Biochemist: What is the target, and where does the binder sit?

Structural biologist: It is rat suppressor of cytokine signaling 3. The site lies mainly near its N-terminus, across loops and helical segments. All structures and outcomes here are computed predictions, with no assay behind them.

Biochemist: The target sequence is: MVTHSKFPAAGMSRPLDTSLRLKTFSSKSEYQLVVNAVRKLQESGFYWSAVTGGEANLLLSAEPAGTFLIRDSSDQRHFFTLSVETQSGTKNLRIQCEGGSFSLQSDPRSTQPVPRFDCVLKLVHHYMPPPGAPSFSLPPTEPSFEVQEQPPAQALPGGTPKRAYYIYSGGEKIPLVLSRPLSSNVATLQHLCRKTVNGHLDSYEKVTQLPGPIREFLDQYDAPL

The starting minibinder, 87 residues long, is: QLSARERNRAERAFEPDIINLAIFVAQGDDAGDIVIDLLGDMIEIFRAVGPTRRLRRQSRRTVRILRRAGREDLAREFLRELRRAAQ

Co-folded model of the target and the binder:
């Protein structure tokens, strides 16, 4: 039905059509941040929305270690959870949403700064190893239920070695490595091309020469994954 | 057509929308696009579930929030769309 209405039509372009629509938000900034995150996650192919922690565990238990997905958090304090299969089973890591940015929940006793991102996709990319690069292997230090960053080897952008991250649980140090997303749908060819271009932006000096609609399409999803 | 479970889930979303509306409408023009989106979501819940006693009560609460914020224009448009949705 075509209506002349000030308000959006049902089911079309809804900002929040997941379990997140049941949550209340503390501010306009938080709401907009989550809406933007959902839009990008829905295109990512690894957003499983209202899949529960139990369902995520079942899905991931059949997958190799390093397989991951993003889902809505069931608890009141978080919007998203990163579920990842590890050598010790599926782990569920809450994604903090504070001050206009996202981070993985970390040990509050740690003095190490936690990486923060304005986009959940950039957060995920940060914890993925580069293609063909070995992951760091460092011994565990203390138990933790949250991600603990090893002392940083901070360097210039693009040249910095990736840090090794670990989950500490029950006296066990489990590597946190995001190898491969568990896909919930098939990406369009256009979206696959966009991911490829975003992965090679420093190689595409002529992006500004692209037609405006194509540049807008690239800007809508600015991650290589 | 929504199942009974789906209708119940949709109806439960109306209350969070009202709470978020109250927060955002107080922020004036800075949140105007979000207010429009929230009202649209409420209208679609009303269309999907139908004019239950609870949703009629909550719709009146929504109108009061808009009027207290000086948004009679939105209150009237919201009511117009609800009347359409009830048909």
């Amino acid at each position: 039905m075509v209506t002349h209405s000030k308000f959006p039509a049902a089911g079309m372009s809804r900002p929040l059509d997941t379990s997140l629509r049941l949550k209340t938000f503390s501010s306009k900034s938080e709401y907009q941040l989550v809406v933007n995150a959902v839009r990008k996650l829905q295109e990512s192919g690894f957003y499983w929305s209202a899949v529960t922690g139990g369902e995520a565990n079942l899905l991931l238990s059949a997958e190799p270690a390093g397989t991951f997905l993003i889902r809505d958090s069931s608890d009141q304090r978080h919007f998203f959870t990163l579920s990842v299969e590890t050598q010790s089973g599926t782990k569920n890591l809450r994604i903090q949403c504070e001050g206009g940015s996202f981070s993985l929940q970390s040990d509050p006793r740690s003095t190490q700064p936690v990486p923060r991102f304005d986009c959940v996709l950039k957060l995920v990319h940060h914890y993925m190893p580069p293609p063909g690069a070995p992951s760091f292997s460092l011994p565990p230090t203390e138990p933790s239920f949250e991600v603990q960053e090893q002392p940083p080897a901070q360097a210039l952008p693009g040249g910095t070695p990736k840090r090794a991250y670990y989950i500490y649980s029950g006296g066990e140090k489990i590597p946190l490595v995001l190898s491969r997303p568990l896909s919930s749908n098939v990406a369009t060819l256009q979206h696959l091309c966009r991911k490829t271009v975003n992965g090679h932006l420093d190689s595409y000096e002529k992006v500004t020469q692209l037609p405006g609609p194509i540049r807008e399409f690239l800007d809508q999803y600015d991650a290589p994954l | 057509q929504l199942s009974a479970r789906e209708r119940n889930r949709a109806e439960r979303a109306f209350e969070p929308d009202i709470i978020n509306l109250a927060i955002f409408v107080a922020q004036g023009d800075d949140a105007g696009d979000i207010v429009i989106d929230l009202l649209g979501d409420m209208i679609e819940i009303f269309r999907a579930v139908g004019p239950t006693r609870r949703l009629r009560r909550q719709s009146r609460r929504t109108v009061r929030i808009l009027r207290r914020a000086g948004r009679e224009d939105l209150a009237r448009e919201f009511l117009r769309e609800l009347r359409r949705a009830a048909q």

Taking the best design so far as the baseline, how does Pro16Asp+Asp30Tyr fare?

Structural biologist: It comes out behind in the prediction. Binder Pro16, in helix 1, originally rests against target Leu22, and loop residue Asp30 makes a backbone hydrogen bond to target Lys28. The mutant cannot be placed reliably. A charge beside leucine may be unfavorable, but either substitution could be responsible.

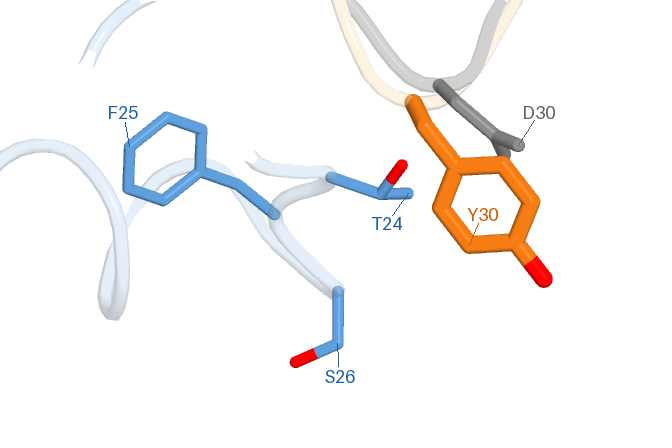
Asp30Tyr is overlaid near target Thr24, Phe25 and Ser26, with the old side chain gray, the new one orange and target residues blue. In every panel, a dashed line is a polar contact in that particular model; the text follows the consensus of the predictions, so the two can differ.

Biochemist: What about Asn20Val+Phe24Tyr, in helix 1?

Structural biologist: This mutant also falls behind, with an uncertain pose. Binder Asn20 hydrogen-bonds to the backbone of target Lys23 and Phe25, which valine's side chain cannot do. Binder Phe24 lies against target Ser27, Lys28 and Tyr31, where an added hydroxyl might fit poorly.

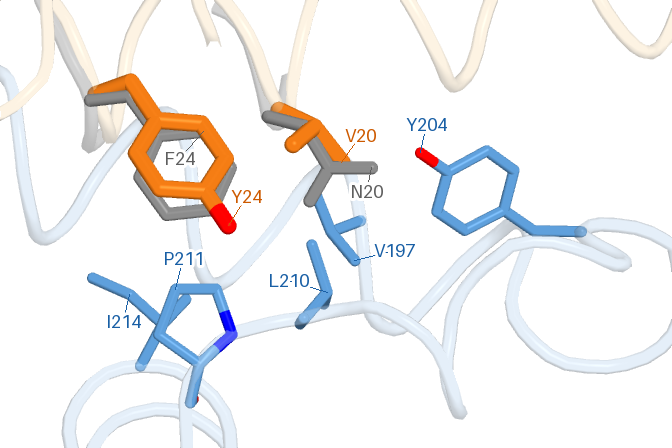
Asn20Val+Phe24Tyr is overlaid on the old binder near target Val197, Tyr204 and Leu210.

Biochemist: And Ile36Leu+Leu38Ile, in helix 2?

Structural biologist: The prediction is about level, so the baseline stays. Either side chain at binder position 36 meets target Phe7, while position 38 trades a faint contact with target Tyr31 for one with Arg14. Both substitutions conserve size and hydrophobicity, which may explain the tie.

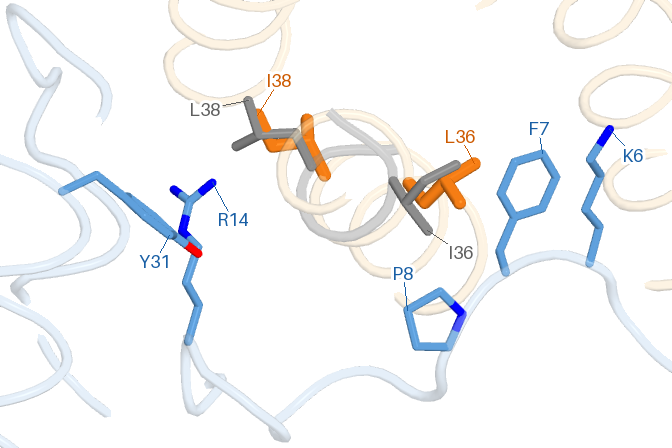
Ile36Leu+Leu38Ile appears with target Phe7, Arg14 and Tyr31.

Biochemist: What does Ala10Leu+Pro16Ile do in helix 1?

Structural biologist: It comes out ahead and becomes the baseline. Binder Ile16 keeps proline's contact with target Leu22 and adds Thr24, while binder Leu10 grazes target Arg21, where alanine has no steady partner. Replacing proline may also steady the helix, though neither substitution is tested alone.

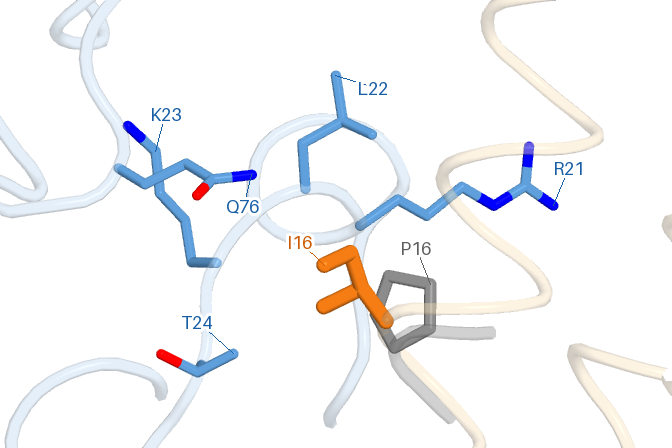
Pro16Ile appears with target Leu22, Lys23 and Thr24.

Biochemist: How about Ile23Thr+Asp41Phe, in helices 1 and 2?

Structural biologist: The prediction puts it far ahead, and both substitutions carry forward. Binder Thr23 settles against target Ser26, which isoleucine only brushes. Position 41 gives up target Leu16 and a salt bridge to Arg21, instead laying its ring against Arg14 and Pro15. Meanwhile, binder Asp17 picks up a bridge to target Arg21. Added packing with a replacement charge pair plausibly helps, but the credit belongs to the substitutions jointly.

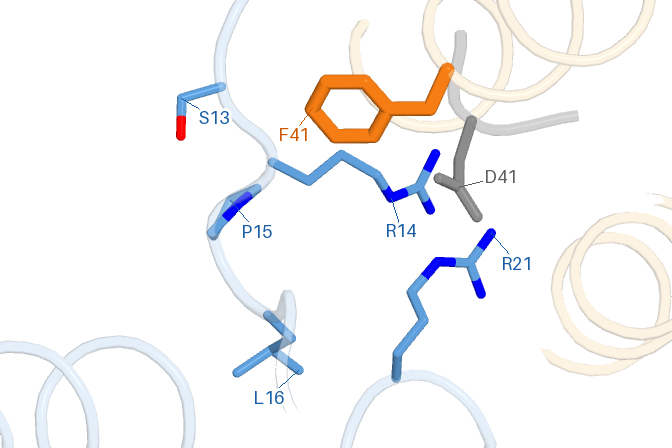
Asp41Phe appears with target Arg14, Pro15, Leu16 and Arg21.

Biochemist: Where does Ile16Met+Phe41Asn land?

Structural biologist: Far behind the baseline. Binder Met16 retains target Leu22 but loses Thr24, and binder Asn41 meets target Arg21 instead of Arg14 and Pro15. Binder Ile19 also loses target Thr24. Branched and aromatic side chains may fill these spots better than their replacements.

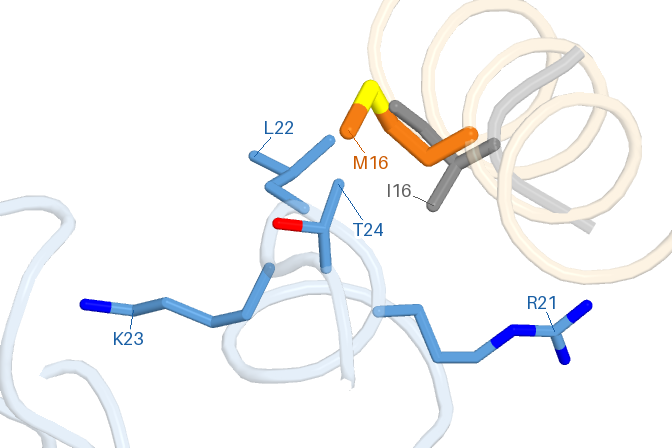
Ile16Met appears with target Leu22 and Thr24.

Biochemist: And Asp17Tyr+Ile34Tyr, in helices 1 and 2?

Structural biologist: It comes out far behind, without a dependable pose. In the baseline, binder Asp17 pairs with target Arg14 and Arg21, and binder Ile34 nestles against target Lys28 and Tyr31. Lost charge pairing or crowding by the rings could each contribute.

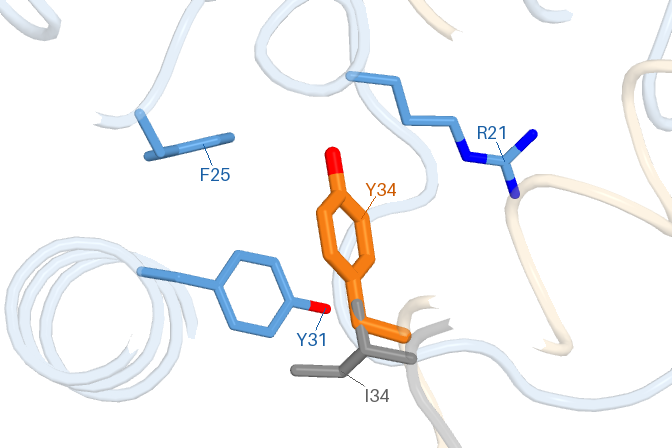
Ile34Tyr is overlaid on the old binder near target Arg21, Phe25 and Tyr31.

Biochemist: What happens with Asp17Glu+Asp30Gln+Ile34Gln?

Structural biologist: This too trails by a wide margin, and its placement is too uncertain to read contacts. Glutamate keeps the charge at binder position 17 but lengthens its reach, position 30 loses its charge, and position 34 turns polar. Both mutants replacing Ile34 fare badly, suggesting that its hydrophobic packing matters, although both also change position 17.

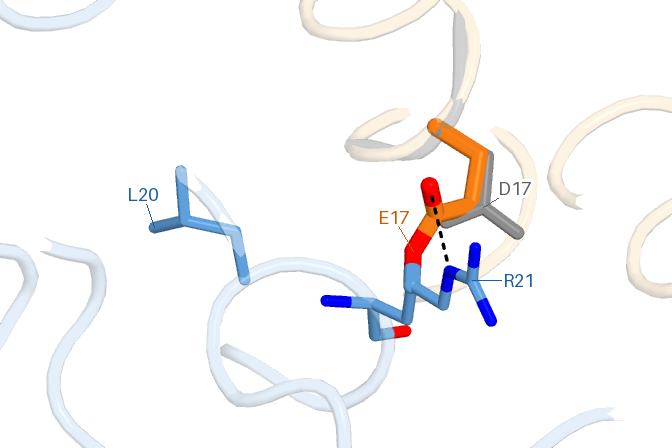
Asp17Glu is overlaid on the old binder near target Leu20 and Arg21.

Biochemist: What about Asp17Gln alone?

Structural biologist: It comes out ahead in the prediction and joins the baseline. The salt bridges to target Arg14 and Arg21 disappear, while glutamine lies along Arg21 and hydrogen-bonds to its backbone. Binder Arg9 and Ala13 also gain contact with target Leu22, though binder Phe41 loses target Pro15. An amide can donate a hydrogen bond to a backbone carbonyl, unlike a carboxylate, which may explain the advantage.

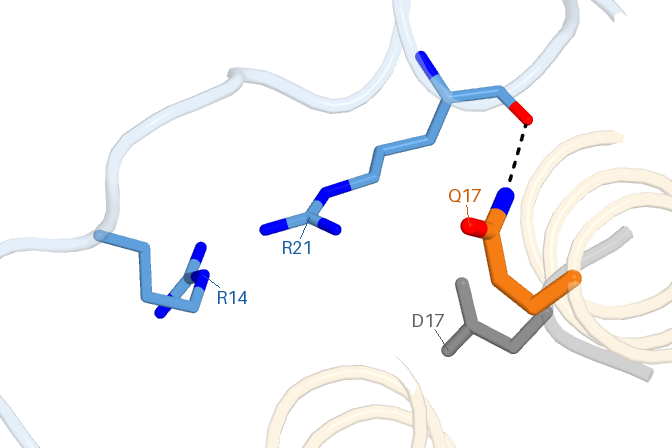
Asp17Gln appears with target Arg14 and Arg21.

Biochemist: How does Ala26Lys+Leu38Ile compare?

Structural biologist: It falls behind. Binder position 26, in helix 1, has no lasting target contact either way. Binder Leu38 now sits against target Tyr31, whereas isoleucine only skims Tyr31 and Arg21. The same substitution appears in the earlier tie, when leucine's contact is faint, so there may be more to lose here. An effect of the lysine remains possible.

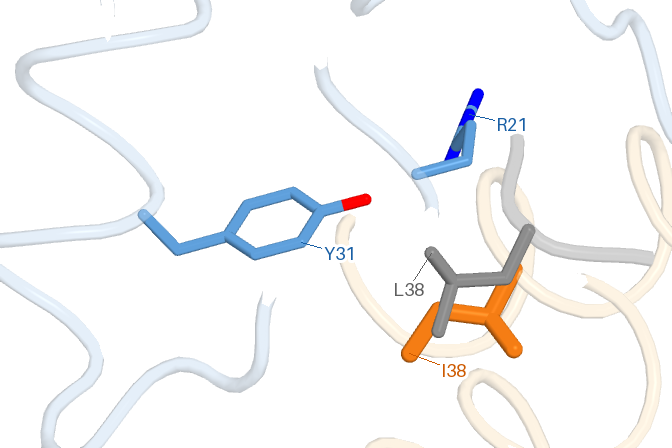
Leu38Ile appears with target Arg21 and Tyr31.

Biochemist: And Gln27Glu+Ile36Leu+Ala48Arg, across helices 1 and 2?

Structural biologist: It edges slightly ahead, and all three carry forward. Binder Glu27 keeps target Ser27, adds contact with Lys28, and hydrogen-bonds to the backbone of Lys28 instead of Ser26. Binder Leu36 still meets target Phe7, and position 48 has no steady partner before or after. An acid near lysine seems suitable, but its contribution is not isolated.

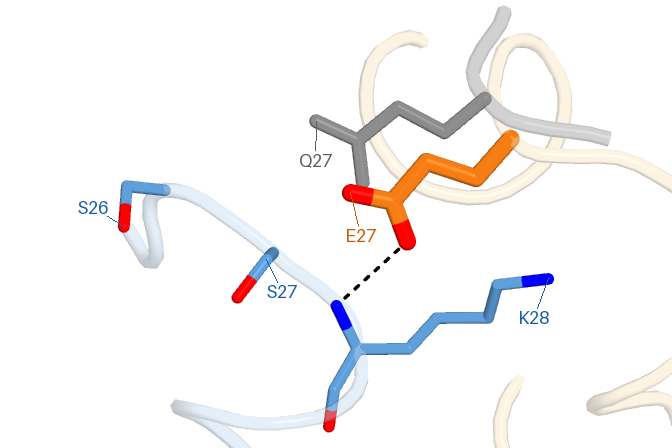
Gln27Glu appears with target Ser26, Ser27 and Lys28.

Biochemist: What comes of Arg9Ile+Leu38Gln+Glu81Thr, in helices 1, 2 and 4?

Structural biologist: It is roughly even, leaving the baseline unchanged. Binder Arg9's contacts with target Thr18 and Leu22 dwindle, position 38 loses target Tyr31, and position 81 loses its hydrogen bond to target Ser5 and only grazes Phe7. New contacts from the binder's N-terminal end to target Phe217 and Leu218 might compensate; the local losses alone do not explain the tie.

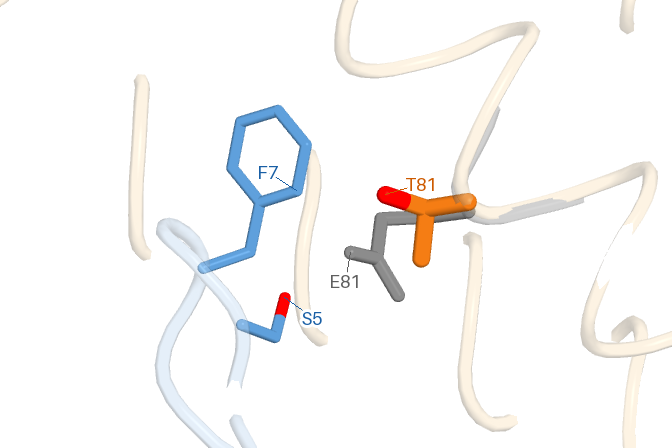
Glu81Thr is overlaid on the old binder near target Ser5 and Phe7.

Biochemist: How does Leu36Glu+Phe41Asp do?

Structural biologist: The prediction places it behind. Binder Glu36 still touches target Phe7, but brings a charge to a nonpolar ring. Binder Asp41 replaces phenylalanine's packing against target Arg21 with salt bridges to Arg14 and Arg21 and contact with Pro15. These apparently fail to offset the lost hydrophobic surface at one or both positions.

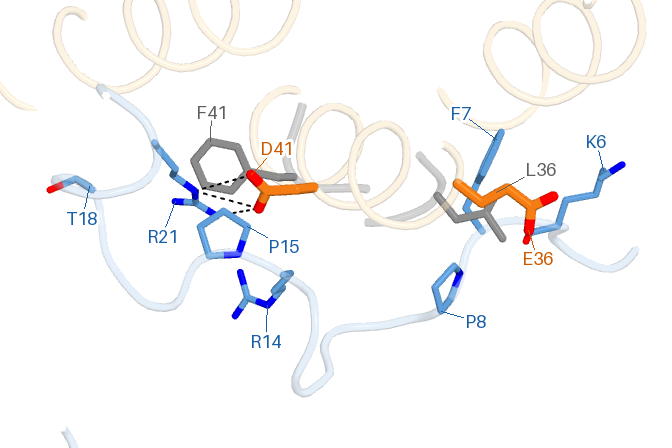
Leu36Glu+Phe41Asp appears with target Phe7, Arg14, Pro15 and Arg21.

Biochemist: And Arg12Trp, in helix 1?

Structural biologist: It comes out about level and is not kept. Both side chains lean on target Leu22, so arginine's aliphatic stem may suffice. Elsewhere, salt bridges to target Lys28 appear while some packing against Thr24 disappears.

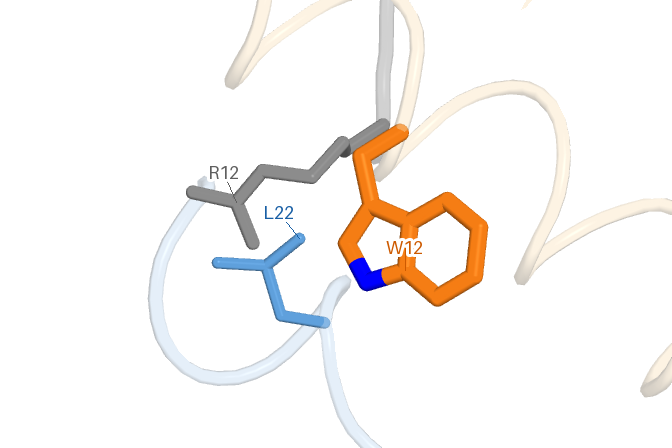
Arg12Trp appears with target Leu22.

Biochemist: Which design is best overall?

Structural biologist: The one carrying Ala10Leu+Pro16Ile+Asp17Gln+Ile23Thr+Gln27Glu+Ile36Leu+Asp41Phe+Ala48Arg. It comes out far ahead of the start, with a confidently predicted interface.

Its sequence is: QLSARERNRLERAFEIQIINLATFVAEGDDAGDIVLDLLGFMIEIFRRVGPTRRLRRQSRRTVRILRRAGREDLAREFLRELRRAAQ

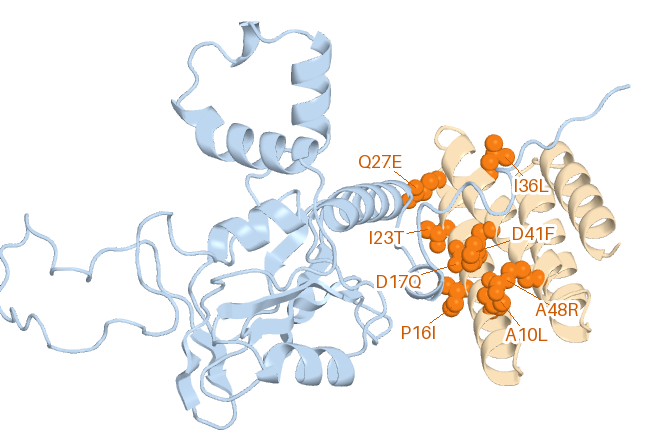
The final complex shows the target in pale blue and the binder in pale orange, with side chains that differ from the start as orange spheres.

Biochemist: So what does this target want from a binder?

Structural biologist: The predictions favor a helix that combines packing with hydrogen bonds to the target backbone from Arg21 to Lys28. Binder Gln17, Asn20 and Glu27 supply those bonds, and the neutral amide at 17 is the only gain shown in isolation. Alongside them, branched Ile16 covers target Leu22 and Thr24, while binder Phe24 and Ile34 offer nonpolar surfaces to target Lys28 and Tyr31.

They also favor an aromatic residue at binder position 41 beside target Arg21, and aliphatic residues at 36, 39 and 43 around target Phe7, though the latter two positions go untested. Binder position 12 tolerates arginine or tryptophan. With the caution that these substitutions come in combinations, the predictions argue against acids at 16 or 36, small polar residues at 41, tyrosine or glutamine at 34, and losing the amide at 20.